# Nanobody variants against an Aeromonas RloB domain-containing protein

Target, the RloB domain-containing protein from Aeromonas: MKRKKILKKTLIFVGEGVAERVFLLHLRSFFSDGSLAITVKSAGGKGPEHIIDDAIRTWQCEGYDYCAVLLDTDIAWPNKIVKEANQRGVLLIGSSPCIEGYLLKLLGHPVPVESRICKSKLDELGFGPTTDKKSFERHLSQDVISKHLKGDCQDEVIYKVNLAMKGVAFK

Starting nanobody, numbered sequentially along the chain: EVQLVESGGGLVQPGRSLTLSCAASGFTISDFIMGWYRQAPGKQRELVAAISYNGSYIADSVKGRFTISRDNAKNSIYLQMNSLRPEDTALYYCAAYDSFSYEQYWGQGTQVTVSS

Computed backbone of the complex, before any changes:
């Protein structure tokens, strides 16, 4: 009889909203290598403090080993909640100014400063609903994603998500 | 003062092996994501391998041939490169990255050349 198997570590990855959740699920299909059990959810609150707090509560109450959060940067993250997240080892990943802006960047388009303009530009390009996984499947192929893992990519959202989904980003 | 010093590069024939070393000073490697990057002539720098306290990553292009490891007592990381190919020819950099503070540090690089 073999000894008890070593259980996989678990990651809860919390997106700000449904668009982030769908994006993270899309990235999981490329980045997961089976080393972690990765759960993705959207936050139940508004604004960066509520999103981060929801992630911390979910992580603690449900007993995940690791916690990461993907959220917009267009509203400043309160110093107190950022400090708490860092002290607990919760990884914060920001899309600037918002996820629609980052999607424009991935598709090779200029990124407007205002989140509202990012959203309208993405619509003009025919991306489709960011709540629909088919929008991501049509526009964010492995080739498009892999392109952004080259160069000095440490500041890229995709790079940070890749290392988080492999468990490498955590302490 | 933070330093990363790479060594072990050189000229080798295809199919041979090399081990790269990176000695870190001024910080403790277990507090960082340590990585190997490479830059081939005319190409962008790319991540080859990374290692942290909790896990490791190997790029698909070298999976099965390259292995990353660390020795905390020597505050060093290593890249074992087996079955080397001409396309592995590059300047190889050691790097340290903190995913929480976004601090990053780079070595000067060590050249690996694979040719017959």

All structures and binding outcomes described here are computed, not measured.

1. What does Asp31Tyr/Tyr57Val/Gln104Arg do to the starting nanobody, the first template? Predicted affinity is lower, and the template stays. In the template, CDR2 Tyr57 lies against target Lys166, while CDR1 Asp31 and CDR3 Gln104 only graze the target. Valine may be too short to replace the ring, but the mutant cannot be placed reliably and no edit can be singled out.

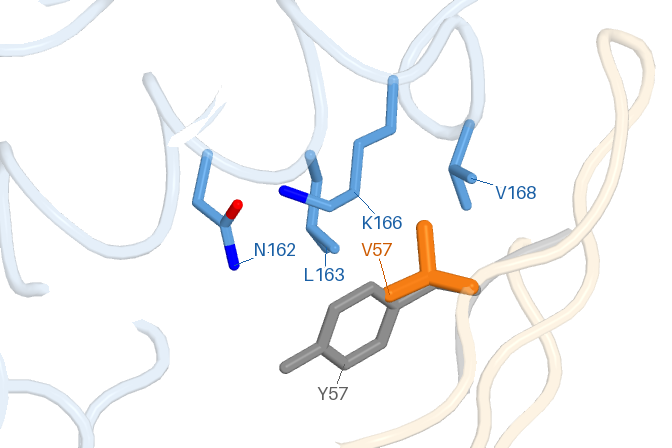
Tyr57Val overlaid on the template's pose near target Lys166 and Val168, with the old side chain gray, the new one orange and target residues blue. Dashes in these pictures mark polar contacts in a single prediction; some don't hold up in repeat predictions, and the text doesn't count them.

2. How does Ser52Arg/Phe100Tyr/Tyr102Glu fare? It is predicted to bind far worse, with no dependable pose. The template's CDR2 Ser52 hydrogen-bonds to the backbone of target Val168. In CDR3, Phe100 covers target Gly89, Val90, Leu91 and Lys171, and Tyr102 bonds to the target's Leu92 backbone. Crowding by arginine or loss of the Tyr102 ring could be responsible.

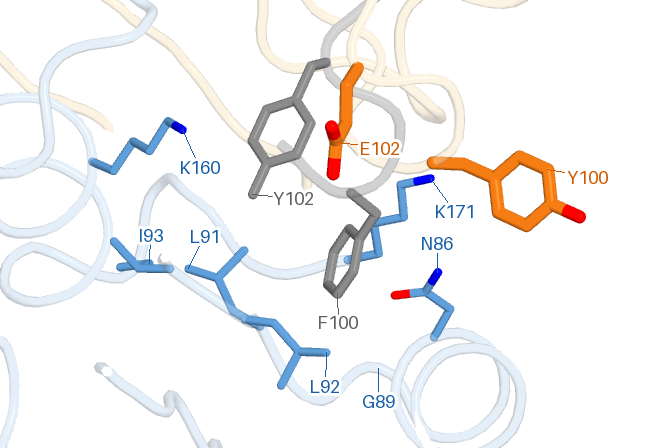
Phe100Tyr/Tyr102Glu overlaid on the template's pose near target Gly89, Leu91, Leu92 and Lys160.

3. What follows from Ser99Leu in CDR3? The modelled interface improves, and this mutant becomes the template. Serine touches target Ala169 and hydrogen-bonds to its backbone. Leucine gives up the bond but reaches target Leu91, Lys160 and Leu163 as well as Ala169, suggesting that filling this largely nonpolar pocket is worth more. Nearby, binder Tyr97 gains contact with target Tyr159.

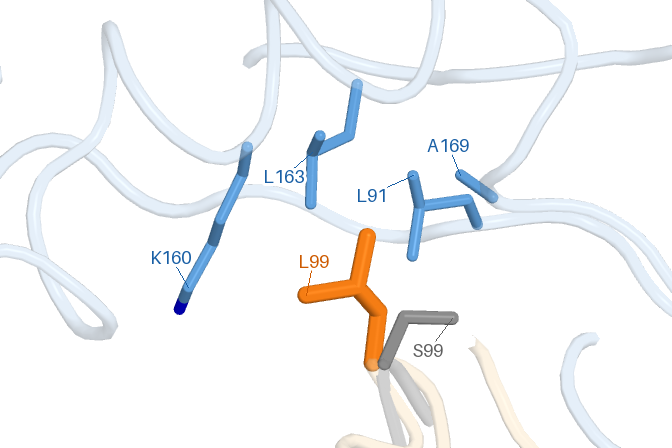
Ser99Leu among target Leu91, Lys160, Leu163 and Ala169.

4. What about Leu99Thr at the same position? The mutant is predicted to bind far more weakly, so leucine stays. Threonine is shorter and more polar, and probably cannot span the pocket between target Leu91 and Leu163. The contacts do not explain why it yields no reliable pose when the still smaller serine does.

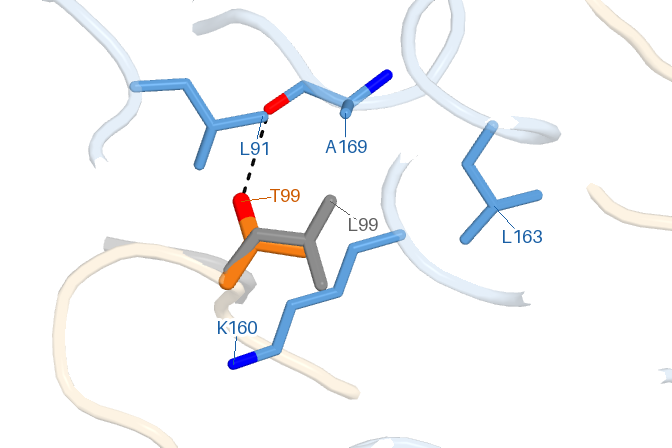
Leu99Thr beside target Leu91, Lys160, Leu163 and Ala169.

5. How does Ile33Val/Tyr97Phe/Asp98Glu compare with the template? It underperforms in silico and is set aside. CDR1 Val33 only brushes target Val168, where isoleucine packs against it. In CDR3, Phe97 lacks the hydroxyl that bonds to the target's Gln154 backbone, and Glu98 loses aspartate's salt bridge to target Lys171. The whole pose shifts, breaking polar links from framework Tyr37 to target Tyr159 and from framework Arg45 to target Gly151 and Asp152. Even conservative edits can together disturb distant contacts.

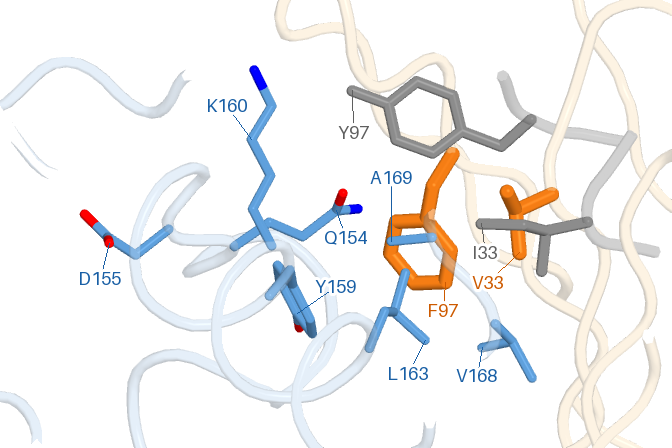
Tyr97Phe/Ile33Val with target Gln154, Tyr159, Leu163 and Val168.

6. What happens with Ile33Val/Tyr102Asn? Predicted affinity is higher, and both edits enter the template. Binder Tyr102 by now only skims target Leu92 and Lys160, whereas the compact Asn102 hydrogen-bonds to that lysine. Val33 keeps contact with target Val168 but lets go of Ala169. The new bond is a plausible cause, though neither edit is tested alone.

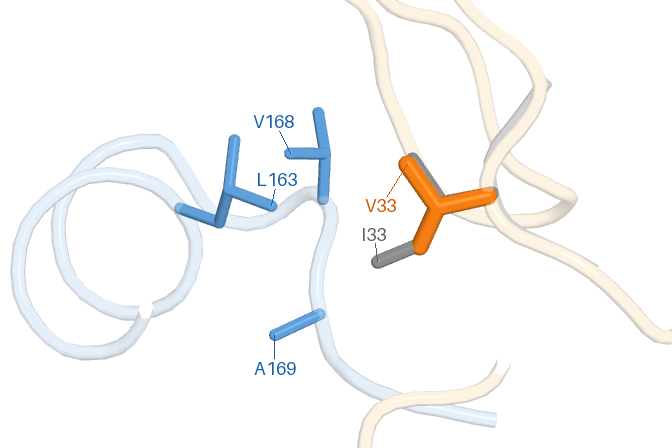
Ile33Val next to target Leu163, Val168 and Ala169.

7. Where does Ser52Phe/Tyr97Leu/Phe100Ser lead? It is predicted to bind much worse, and no trustworthy complex emerges. A bulky ring replaces the small serine beside target Val168, while CDR3 loses the rings that rest on target Tyr159 and Leu91. Any of these changes could be costly, and none is kept.

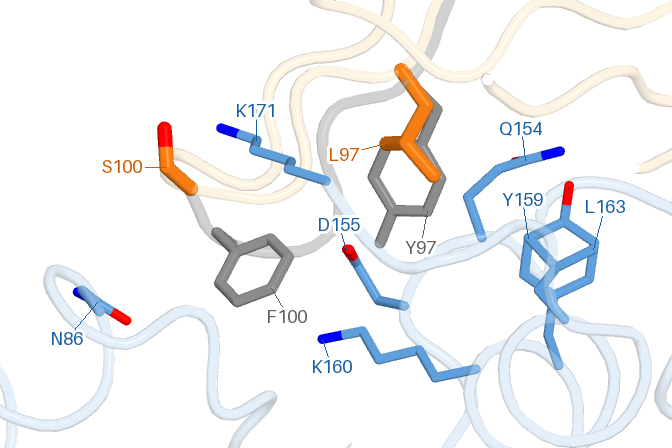
Phe100Ser/Tyr97Leu overlaid on the template's pose near target Asn86, Gln154, Tyr159 and Lys171.

8. What is the effect of Val33Ile/Ser56Ile? Predicted affinity is far lower, leaving the template as it is. Ile33 regains contact with target Ala169, and CDR2 position 56 is only in glancing contact with target Val168 before and after. These contacts do not explain the drop. Since earlier templates tolerate Ile33, suspicion falls on Ile56 or on the pairing.

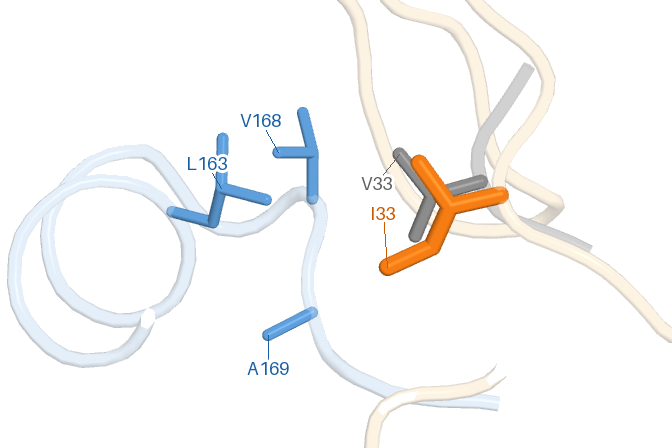
Val33Ile next to target Leu163, Val168 and Ala169.

9. How does the design respond to Leu99Trp? The modelled interface deteriorates sharply, and leucine is retained. Tryptophan keeps leucine's partners, adds target Tyr159 and Ala169, and bonds to the target's Gln154 backbone. However, binder Tyr97 loses its own bond to that backbone, and Asn102 loses its bond to target Lys160. The large indole seems to fit only at its neighbours' expense.

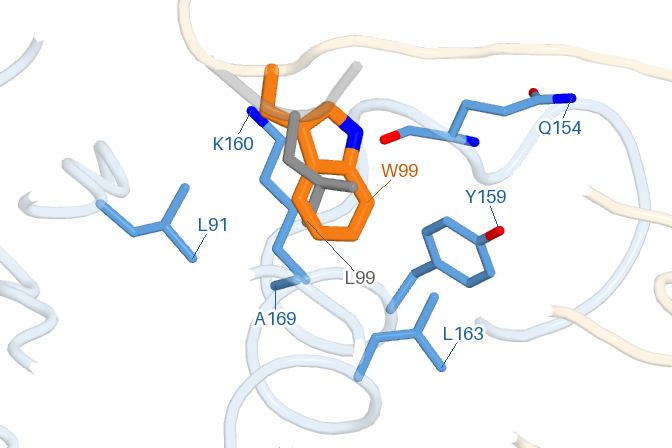
Leu99Trp among target Leu91, Gln154, Tyr159, Lys160 and Leu163.

10. What comes of Ser52Met/Asn102Gln? This mutant underperforms badly in silico, lacks a credible pose and is dropped. Methionine has no hydroxyl to offer the backbone of target Val168, and glutamine's extra carbon may misalign the bond to target Lys160. Every larger residue tried at binder position 52 accompanies a steep fall, which suggests a tight space, although other edits are always present.

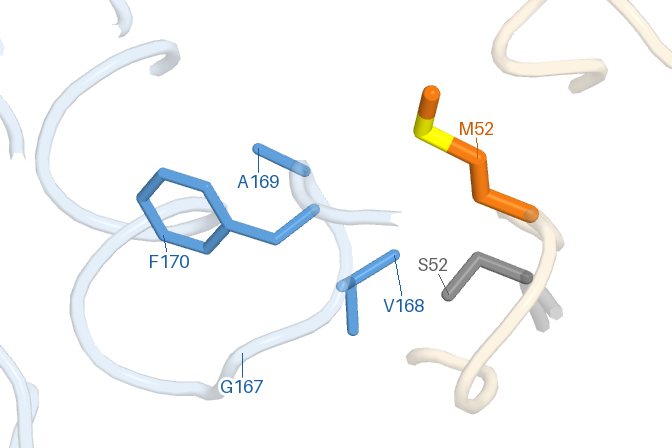
Ser52Met beside target Gly167, Val168, Ala169 and Phe170.

11. What does Asn54Met/Phe100Val/Asn102Val do? It is predicted to bind much more weakly, so the template stands. CDR2 Met54 still touches target Tyr66 but loses asparagine's bonds to the target backbone at Phe170 and Lys171. Val100 no longer reaches target Val90 or Lys171, and Val102 makes no lasting contact. Stripping out hydrogen bonds while shrinking the side chain at 100 probably accounts for the loss.

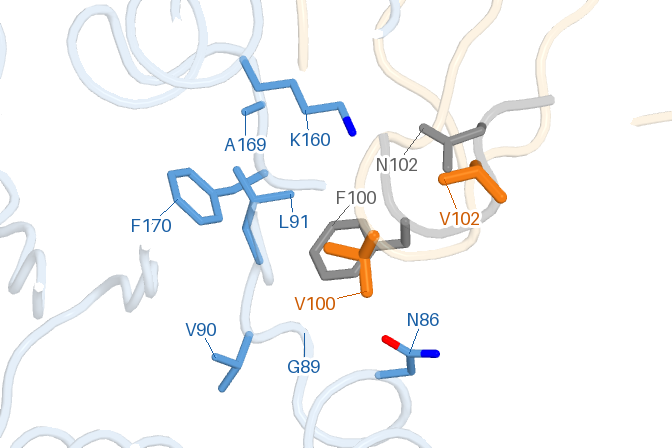
Phe100Val/Asn102Val with target Asn86, Gly89, Leu91 and Lys160.

12. How does Val33Tyr/Asn54Leu/Asn102Arg perform? Its predicted affinity is much lower and its placement uncertain, so the edits are discarded. Tyrosine may crowd target Val168, leucine cannot make asparagine's side-chain hydrogen bonds, and arginine would bring a positive charge near target Lys160. Their separate shares are unknown.

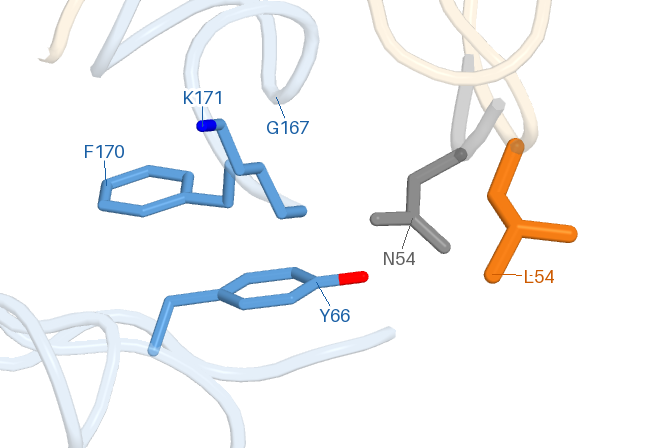
Asn54Leu overlaid on the template's pose near target Tyr66, Phe170 and Lys171.

13. What results from Tyr53Arg/Asp98Glu/Phe100Leu? The modelled interface deteriorates greatly, and the template is unchanged. CDR2 position 53 stays at the fringe of target Lys171, and this time Glu98 preserves the salt bridge to it. Leu100 meets target Asn86 and Leu91 but loses Gly89, Val90 and Lys171, while binder Leu99 slips off target Leu91 and Leu163. Looser packing across this part of CDR3 is the likely cost.

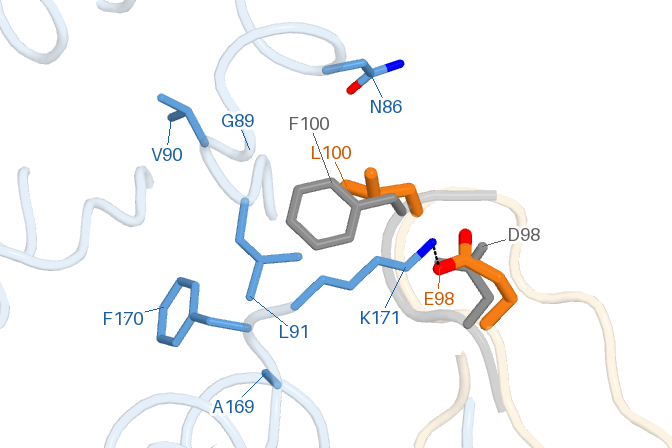
Phe100Leu/Asp98Glu with target Asn86, Gly89, Leu91 and Lys171.

14. How does Leu99Ile/Phe100Arg compare? It is predicted to bind about as well as the template, which is kept. Ile99 contacts target Leu91, Lys160 and Leu163 just as leucine does. Arg100 trades ring packing for hydrogen bonds to target Asn86 and the Val90 backbone. Binder Asn102 gains a bond to target Asp155, while Asp98 loses its salt bridge, so gains and losses appear to cancel.

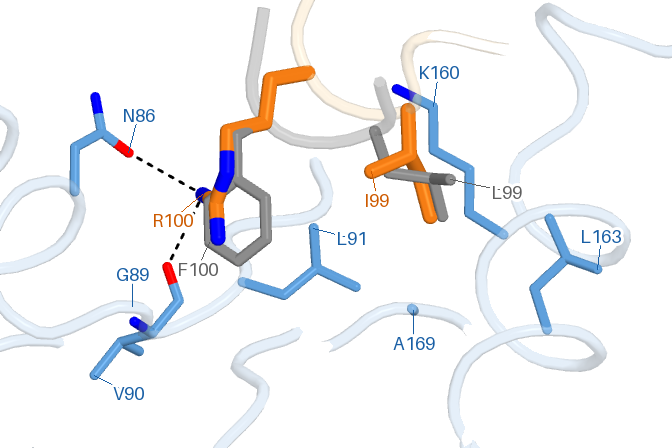
Phe100Arg/Leu99Ile with target Asn86, Val90, Leu91 and Leu163.

15. What happens with Phe32Tyr/Tyr97His/Phe100Tyr? The mutant is predicted to bind more tightly and becomes the template. Tyr100 keeps phenylalanine's contacts, adds target Asn86 and Phe170, and hydrogen-bonds to the target's Gly89 backbone. His97 still rests on target Gln154 but loses the backbone bond there and the contact with target Tyr159. CDR1 position 32 has no persistent contact in either form. Tyr100 looks the likeliest contributor, though it is not isolated, and its presence here suggests that the other edits drive the loss in mutant 2.

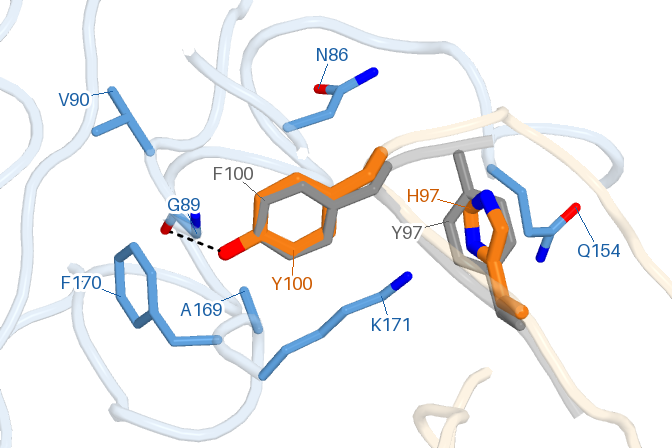
Phe100Tyr/Tyr97His with target Asn86, Gly89, Gln154 and Phe170.

The best design overall is mutant 15, which carries Phe32Tyr/Ile33Val/Tyr97His/Ser99Leu/Phe100Tyr/Tyr102Asn and is predicted to bind far better than the start, with a confidently modelled interface.

Its sequence: EVQLVESGGGLVQPGRSLTLSCAASGFTISDYVMGWYRQAPGKQRELVAAISYNGSYIADSVKGRFTISRDNAKNSIYLQMNSLRPEDTALYYCAAHDLYSNEQYWGQGTQVTVSS

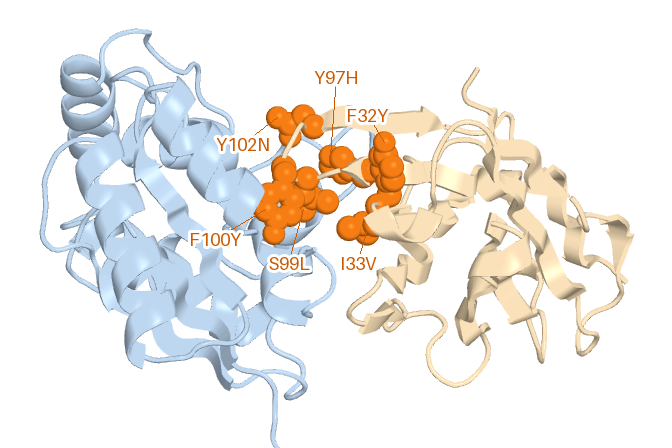
The whole final complex, with the target pale blue, the binder pale orange and side chains that differ from the start as orange spheres.

The predictions favor a binder centred on CDR3. Position 99 calls for a medium-sized aliphatic side chain, leucine or probably isoleucine, against target Leu91, Lys160 and Leu163. Position 100 does best with a ring lying along target Gly89 to Leu91, apparently tyrosine with its added hydrogen bond, though arginine may offer a polar alternative. On either side, Asp98 pairs with target Lys171 and Asn102 bonds to target Lys160.

Elsewhere, the favored designs have a modest nonpolar residue at 33 against target Val168, small polar Ser52 and Asn54 bonding to the backbone of the target's C-terminal tail, and Tyr57 on target Lys166. Framework Tyr37 and Arg45 supply polar links to target Tyr159 and Asp152.

The predictions disfavor small polar residues or tryptophan at 99. With less certainty, because the edits come in groups, they also argue against bulk at 52, nonpolar residues at 54, isoleucine at 56, and serine, valine or leucine at 100.